# Recognition of a HicB-like antitoxin by a nanobody

The surface covered by the nanobody was a glycine-rich stretch of β-strands, bordered by charged side chains and an adjoining helix. It belonged to a HicB-like antitoxin domain-containing protein from Alphaproteobacteria. All structures and effects described here came from computational prediction, and binding was never measured.

Target sequence: MVHYVGIIDGSDDVWGVRIPDIPGAQGGGSTPEEAITSAVAALRDVVSYKRDGGFTIPPASNLADILASGEVGAGEATVMIPLLLDSGRTVRANVTFDAGLLEAIDEAARRSGVTRSAFLASAARAKIAAI

Starting nanobody: QVQLVESGGGLVQPGGSLRLSCVDSRSSYRIWFANWYRQAPGKERELVAALRSSGRADYADSVKGRFTISRDNAKNTVYLQMRDLKPEDTAVYYCNLQLAGEPGFGPWGQGTQVTVSS

Here is the predicted structure of the unmutated complex.
């Protein structure tokens, strides 16, 4: 399982995690645990976007390199953020939608800069997590 | 329901400046991050600047020293001040706010076009 170094900062009820190797994979929360959980989800979403679009996924830096880089500021700490992807293998599936809904899905995907499949997979992961 | 409206883009010459604005018309949600992203044709959408709720800002290496993110809490507006613009900065710029329980990467509005012509 691949882990990326996260940098956690915050106090009281305002916490944040950033991932230097994957800019934009950011987590927030009212507790450190919530911020970490948010960062895990964000990392999955950004990496999935990159994979689905055929973009480069930066390799995970080791902790020693991150510490040496000066990325970790005063009062911040490091956490290891797991990359939790699906199996990494895509399979073809056929599904049926209301025509109007499918049109809205395609528009939303286009506005989000992702494919129909990537949009749907992301929405499904979010729904599954909410059950 | 899009709650964010980006503005301030336009056509500028290399070396020019622009100030982008992002107005949040929603009321008092807890905001963890305010972000600016950009996307050029055929390229991935990339984070340009992130402003943490603590006030600390992070920038992509390509814009450090030239761009400044800020927030005016009284106006519920996030800004991206861009200076010394280069043709490589040409893109559609998007803002978003990361809230508790919301997606961290999207959803996206229409964005505002910045074009730096040589």
């Amino acid at each position: 399982m691949v882990h990326y170094v996260g940098i956690i900062d915050g106090s009281d009820d305002v916490w944040g995690v950033r991932i230097p190797d994957i800019p934009g994979a950011q987590g927030g929360g009212s507790t450190p645990e919530e911020a970490i959980t948010s960062a895990v989800a964000a990392l999955r979403d950004v990496v999935s976007y990159k994979r689905d679009g055929g973009f480069t996924i930066p390799p995970a830096s080791n902790l020693a390199d991150i510490l040496a880089s000066g990325e970790v500021g005063a009062g911040e700490a490091t956490v290891m953020i797991p990359l939790l992807l699906d199996s990494g293998r895509t399979v073809r599936a056929n599904v049926t939608f209301d025509a109007g809904l499918l049109e809205a899905i395609d528009e939303a995907a286009r506005r989000s800069g992702v494919t129909r499949s990537a949009f749907l997979a992301s929405a499904a992961r979010a729904k599954i997590a909410a059950i | 329901q899009v709650q964010l409206v980006e503005s301030g883009g336009g056509l500028v010459q290399p070396g020019g400046s622009l100030r982008l604005s992002c107005v949040d018309s929603r009321s008092s949600y807890r905001i963890w991050f305010a972000n600016w992203y950009r996307q050029a044709p055929g390229k991935e959408r990339e984070l340009v600047a992130a402003l943490r709720s603590s006030g600390r800002a992070d920038y992509a290496d390509s814009v450090k020293g030239r761009f400044t993110i800020s927030r005016d809490n009284a106006k519920n507006t996030v800004y991206l001040q861009m200076r010394d613009l280069k043709p490589e900065d040409t893109a559609v710029y998007y803002c978003n706010l990361q809230l508790a329980g919301e997606p961290g990467f999207g959803p996206w509005g229409q964005g505002t076009q910045v074009t730096v012509s040589s």

Residues are numbered sequentially along each chain, without an antibody numbering scheme. Every change was made in the binder, and each design was compared with the template, the best design up to that point.

At the start, the binder's first recognition loop, CDR1, laid Trp32 and Phe33 on the target's strands. Arg52 of CDR2 reached the charged border, while Phe105 of CDR3 and framework residues Glu44 and Arg45 met the helix.

## The strands and their charged border

The first design changed phenylalanine 33 to tyrosine and arginine 52 to lysine, and scored below the template. The pose shifted, and Tyr33 kept target Gln26 but lost Gly16 and Gly27. Lys52 preserved the salt bridges to target Asp9 and Glu76, yet no longer packed against the like-charged Arg18. Arginine's flat guanidinium group can stack on another, which may have mattered beyond its charge.

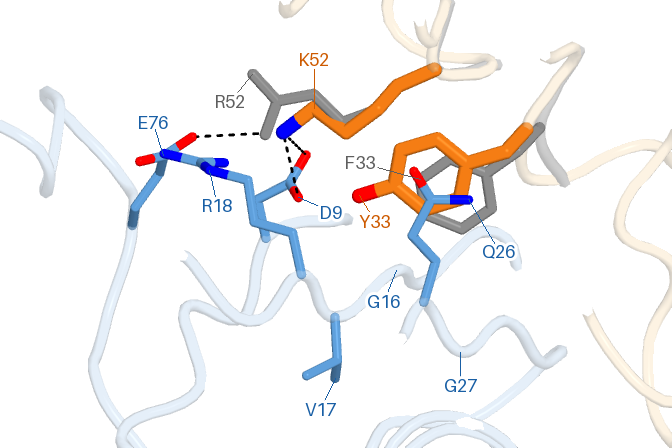
Phenylalanine 33 to tyrosine and arginine 52 to lysine near target Asp9, Arg18, Gln26 and Glu76, with old side chains gray, new ones orange and target residues blue. The close-ups each come from a single predicted structure, whose polar contacts are dashed; the text counts only contacts that most of the models share.

Changing phenylalanine 33 to valine and arginine 52 to tyrosine was predicted to weaken binding. In a shifted pose, the short valine reached only target Gln26. Tyr52 packed on target Arg18 and Gln26 but, being neutral, gave up both salt bridges.

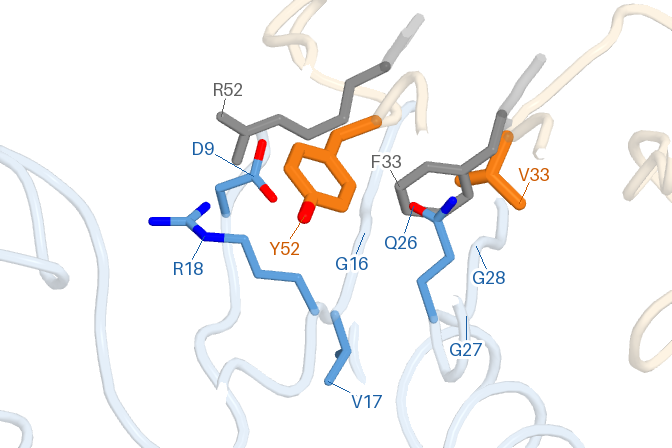
Phenylalanine 33 to valine and arginine 52 to tyrosine beside target Asp9, Gly16, Arg18 and Gln26.

With tryptophan 32 changed to glutamine and arginine 52 to aspartate, the design scored far below the template. No reliable pose emerged, so new contacts could not be assigned. Plausibly, it was costly both to remove the ring covering target Val14, Gly28, Gly29 and Ser30 and to bring a negative charge toward Asp9 and Glu76.

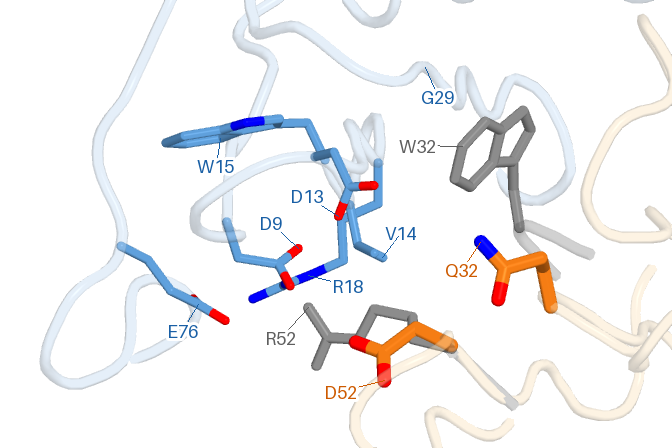
Tryptophan 32 to glutamine and arginine 52 to aspartate, laid onto the earlier design's pose near target Asp9, Val14, Arg18 and Glu76.

## The helix and the CDR1 contact patch

The modelled interface deteriorated when aspartate 58 was changed to asparagine and phenylalanine 105 to histidine. Either side chain at CDR2 position 58 only grazed target Arg18. As the pose moved, His105 hydrogen-bonded to the backbone of target Gly24, abandoning the packing that phenylalanine had made on Val46 and Tyr49. That nonpolar patch probably suited the less polar ring.

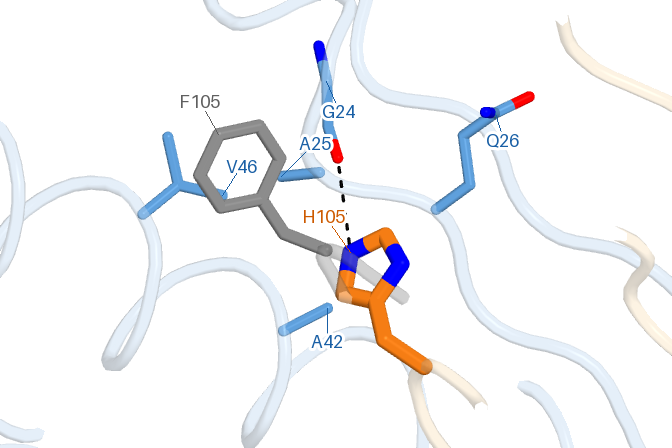
Phenylalanine 105 to histidine near target Gly24 and Val46, with the old binder laid onto the new pose.

Changing tryptophan 32 to phenylalanine and phenylalanine 33 to tyrosine was predicted to strengthen binding. Phe32 still covered target Val14, Gly28 and Gly29, though not Ser30, and Tyr33 exchanged Gly27 for Val17. The pose shifted, letting binder Gln39 hydrogen-bond to target Tyr49 and binder Phe105 reach Asp45. Glycines leave the backbone exposed to flat rings, and this pair may have fitted it better together. Both changes entered the template.

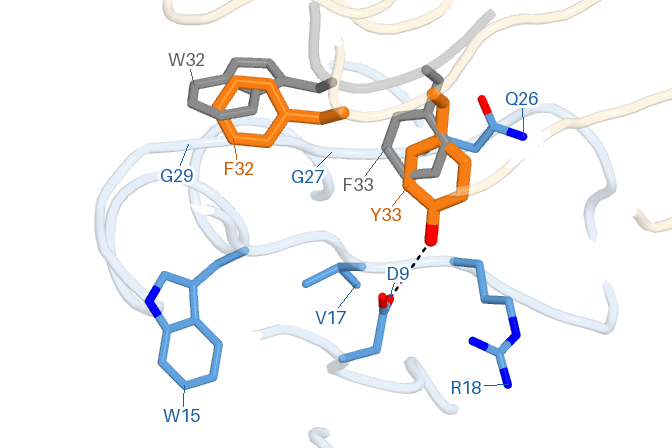
Tryptophan 32 to phenylalanine and phenylalanine 33 to tyrosine against target Val17, Gln26, Gly27 and Gly29.

Next came arginine 30 to lysine with phenylalanine 105 to leucine, which scored below the new template. In CDR1, Lys30 retained the salt bridge to target Asp13 but lost packing on Val14. Leu105 packed on target Asp45 and Val46 and made a backbone hydrogen bond to Asp45. However, both it and binder Glu44 lost their packing on Tyr49, suggesting a looser hold on the helix.

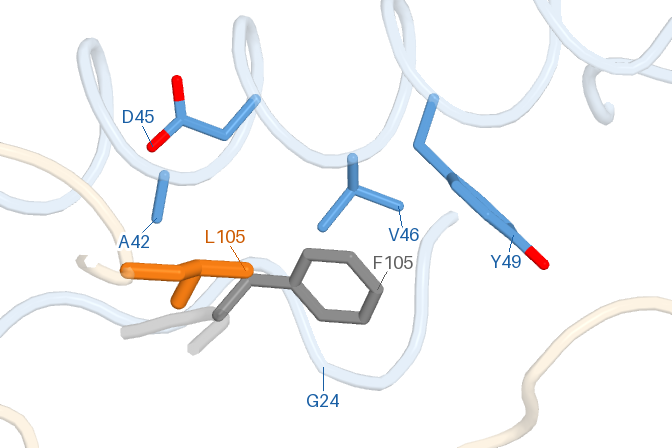
Phenylalanine 105 to leucine beside target Asp45, Val46 and Tyr49.

Predicted binding weakened sharply on changing tyrosine 33 to serine and arginine 52 to lysine. Serine lost target Gly16 and Val17, keeping only Gln26, and Lys52 packed on Arg18 without the salt bridge to Glu76. The binder shifted and gained hydrogen bonds to target Gly24 and Gln26, but these evidently did not make up for the losses, which extended to Val14 and the helix.

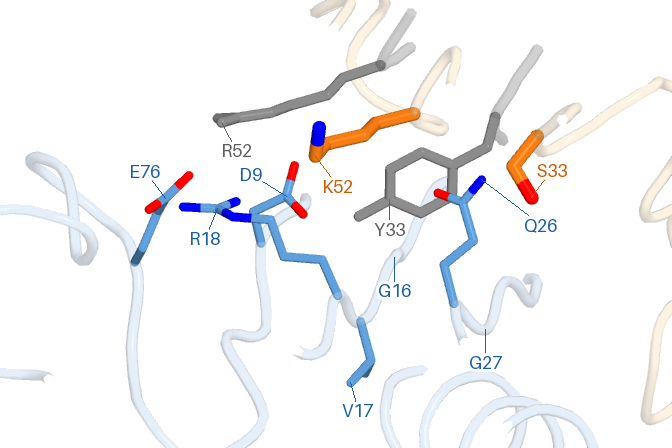
Tyrosine 33 to serine and arginine 52 to lysine near target Gly16, Val17, Arg18, Gln26 and Glu76.

A single change, asparagine 35 to alanine, made the modelled interface deteriorate. This CDR1 asparagine had hydrogen-bonded to target Gln26, whereas alanine made no lasting contact. Although binder Phe32 and Tyr37 gained packing on target Ser30 and Gly24, respectively, the result suggested that Gln26 needed its polar partner.

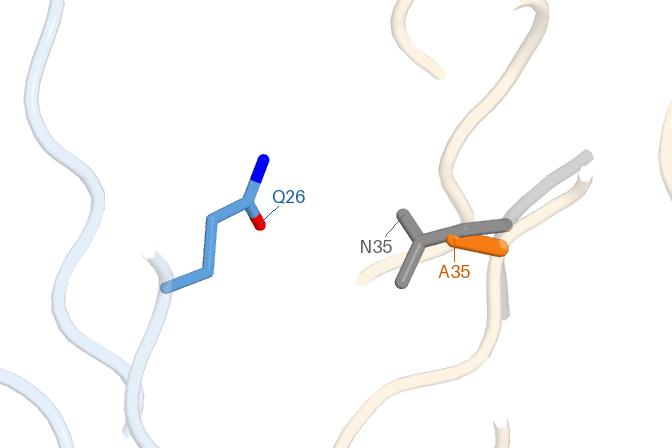
Asparagine 35 to alanine opposite target Gln26.

The design combining phenylalanine 32 to tyrosine with phenylalanine 105 to isoleucine scored far below the template. Tyr32 kept the old ring's contacts and added a hydrogen bond to the backbone of target Ser30. Ile105 made a backbone hydrogen bond to target Asp45 but lost all packing on Asp45, Val46 and Tyr49. The β-branched side chain was thus the likelier cause, though it was not tested alone.

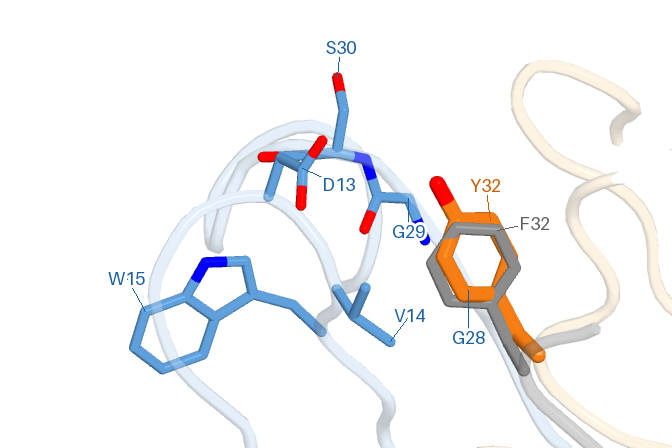
Phenylalanine 32 to tyrosine beside target Val14, Gly28, Gly29 and Ser30.

## The strands beneath CDR1 and CDR2

When serine 53 was changed to proline and leucine 99 to valine, the modelled interface improved. In CDR2, serine had only brushed target Val14, whereas proline packed on Val14, Trp15 and Gly16. Binder Ser54 gained two hydrogen bonds to target Asp9, and Arg52 packed on it, although the bond from binder Gln39 to Tyr49 disappeared. Proline's rigid ring may have settled the loop against the strands. CDR3 position 99 made no stable contact either way, but an indirect effect remained possible. Both changes were carried forward.

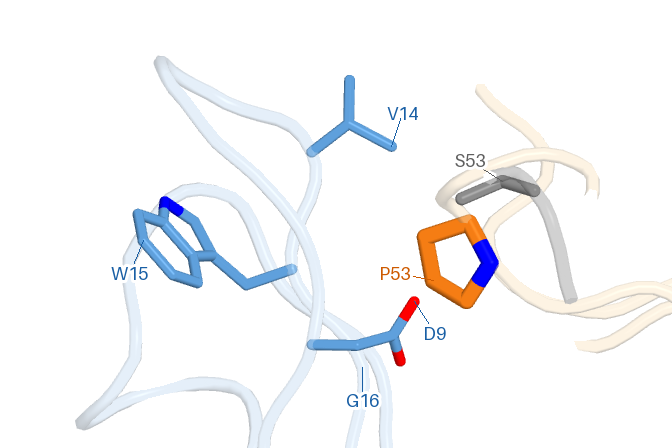
Serine 53 to proline against target Asp9, Val14, Trp15 and Gly16.

Arginine 30 to methionine, paired with tyrosine 33 to leucine, was predicted to weaken binding. Methionine lost the salt bridge and backbone hydrogen bond to target Asp13, and hardly touched Val14. Leu33 lay on target Gln26 and Gly27, leaving Gly16 and Val17, perhaps because it lacked a ring's broad face. Binder Ser54 also lost one bond to target Asp9.

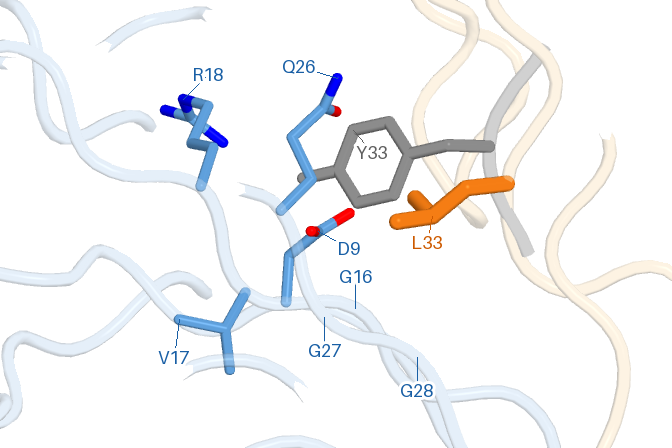
Tyrosine 33 to leucine near target Gly16, Val17, Gln26 and Gly27.

Changing phenylalanine 32 to glycine and arginine 52 to tyrosine also gave a design that scored below the template. Without a side chain, position 32 uncovered target Gly28 and Gly29 and scarcely met Val14. Tyr52 kept target Arg18 but lost Asp9 and the salt bridge to Glu76. Either loss could have outweighed a new hydrogen bond from binder Tyr33 to the backbone of target Arg18.

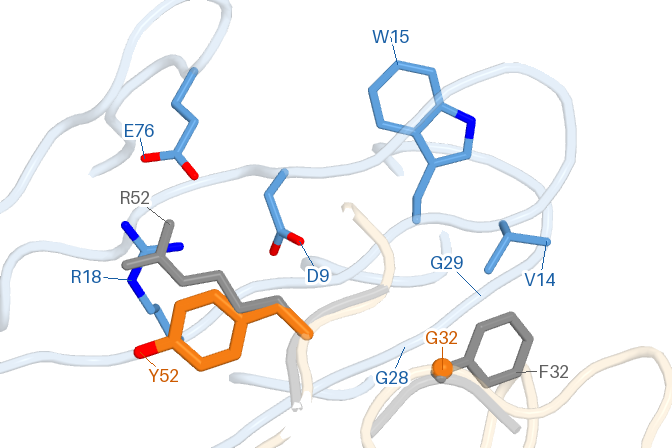
Arginine 52 to tyrosine and phenylalanine 32 to glycine near target Val14, Arg18, Gly28, Gly29 and Glu76.

The modelled interface held roughly steady with tyrosine 33 changed to phenylalanine and alanine 50 to aspartate. Phe33 kept target Gly16, Val17 and Gln26 and added Arg18, suggesting that the ring mattered more than its hydroxyl. At CDR2 position 50, aspartate skirted target Gln26 as alanine had. The template was retained.

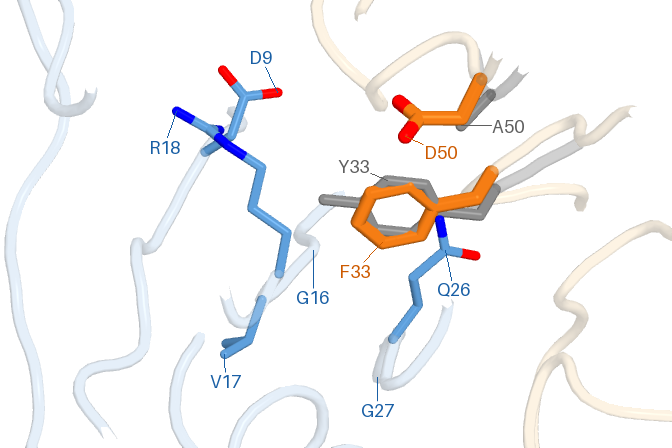
Tyrosine 33 to phenylalanine and alanine 50 to aspartate near target Gly16, Val17, Arg18 and Gln26.

## CDR3 and the margins of the sheet

Glutamine 98 to leucine, made alone, scored above the template. This CDR3 glutamine had packed on target Gly27 and hydrogen-bonded to Ser38 and the Gly28 backbone. Leucine gave up those bonds and lay across Gln26, Gly27 and Gly28, while binder Tyr33 lost contact with target Val17. Nonpolar cover of this flat strand was apparently worth more than the bonds, which carry a cost in displaced water. Leu98 joined the template.

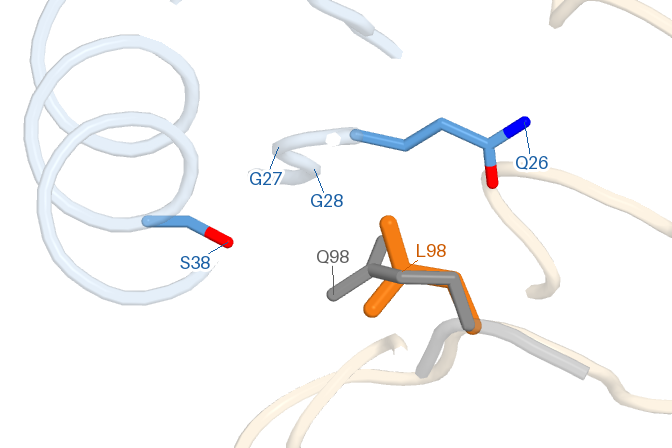
Glutamine 98 to leucine beside target Gln26, Gly27, Gly28 and Ser38.

Changing proline 53 to phenylalanine and leucine 98 to arginine left predicted binding about the same. Phe53 kept only target Val14, and Arg98 only Gln26. Binder Tyr33 and Gly104 gained hydrogen bonds to the target's Val17 backbone and Asp45, respectively, which may have compensated, though the contacts did not fully explain the tolerance. Neither change was kept.

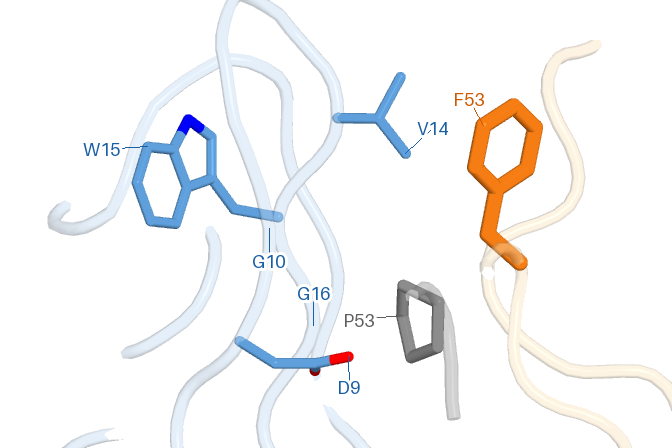
Proline 53 to phenylalanine near target Asp9, Val14, Trp15 and Gly16.

A design with arginine 30 changed to leucine and tyrosine 33 to phenylalanine scored level with the template, which stayed in place. Leu30 packed on target Asp13 and Val14 without a salt bridge, and Phe33 added Val17 and Arg18 to its contacts. Packing at position 30 seemed able to suffice without charge.

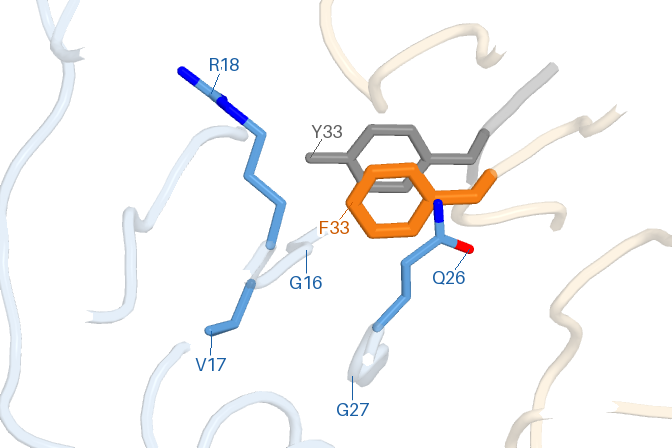
Tyrosine 33 to phenylalanine against target Gly16, Val17, Arg18 and Gln26.

On its own, arginine 30 to histidine left the modelled interface essentially unchanged and was not adopted. Histidine replaced the salt bridge to target Asp13 with a hydrogen bond and still packed on Val14. The salt bridge therefore appeared dispensable.

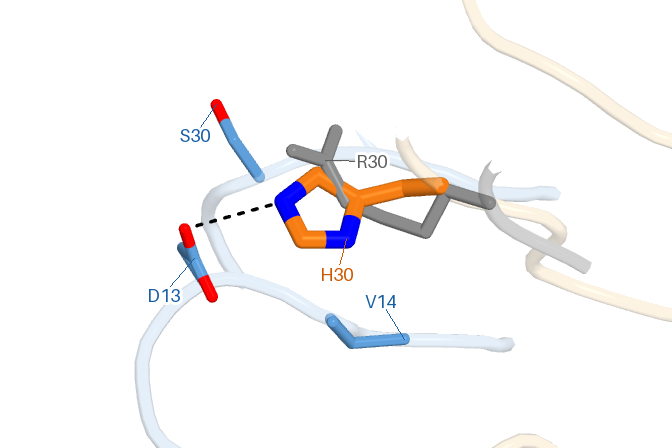
Arginine 30 to histidine beside target Asp13, Val14 and Ser30.

Changing phenylalanine 32 to methionine and leucine 98 to histidine was predicted to weaken binding. Met32 touched the same target residues as the ring had. His98 packed on target Gly27 and Gly28 and hydrogen-bonded to Ser38 and the Gln26 backbone. These contacts offered no clear explanation, although methionine's flexibility or the burial of histidine's polar ring might have been costly.

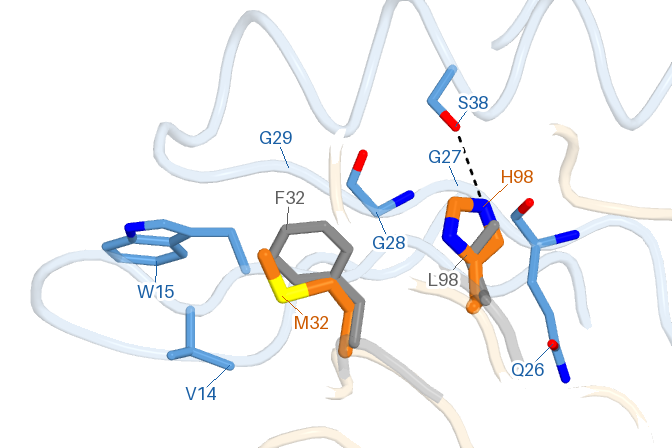
Phenylalanine 32 to methionine and leucine 98 to histidine near target Val14, Gln26, Gly28 and Ser38.

## The whole interface

The best design was the template formed by changing glutamine 98 to leucine. It carried Phe32, Tyr33, Pro53, Leu98 and Val99, scored far above the starting nanobody, and had a confidently predicted interface.

Final nanobody: QVQLVESGGGLVQPGGSLRLSCVDSRSSYRIFYANWYRQAPGKERELVAALRPSGRADYADSVKGRFTISRDNAKNTVYLQMRDLKPEDTAVYYCNLLVAGEPGFGPWGQGTQVTVSS

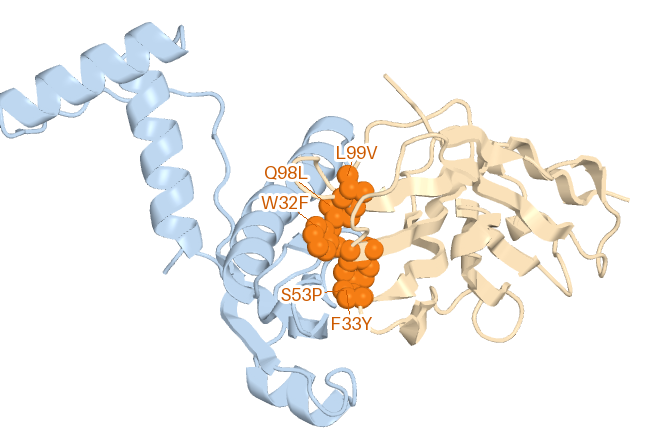
The final complex, with the target pale blue, the binder pale orange and side chains that differ from the start as orange spheres.

The predictions favored flat or nonpolar side chains over the target's glycine-rich strands: phenylalanine at binder position 32, tyrosine or phenylalanine at 33, and leucine at 98. Proline at 53 fitted against target Val14 to Gly16, although phenylalanine there was tolerated alongside Arg98. Binder Asn35 supplied a hydrogen bond to target Gln26, Arg52 spanned Asp9, Arg18 and Glu76, and Ser54 bonded to Asp9. On the helix, the models favored Phe105 against target Val46 and Tyr49, supported by binder Glu44 and Arg45, which were never varied. Position 30 accepted several side chains, provided, it seemed, that they still packed on target Val14.

The predictions argued against removing the amide at binder position 35, losing the ring at 32 or 33, and replacing Arg52 or Phe105. Only the first was tested in isolation, so the other cautions rested on paired changes. Added hydrogen bonds were no reliable guide on this surface, where close packing generally appeared to count for more.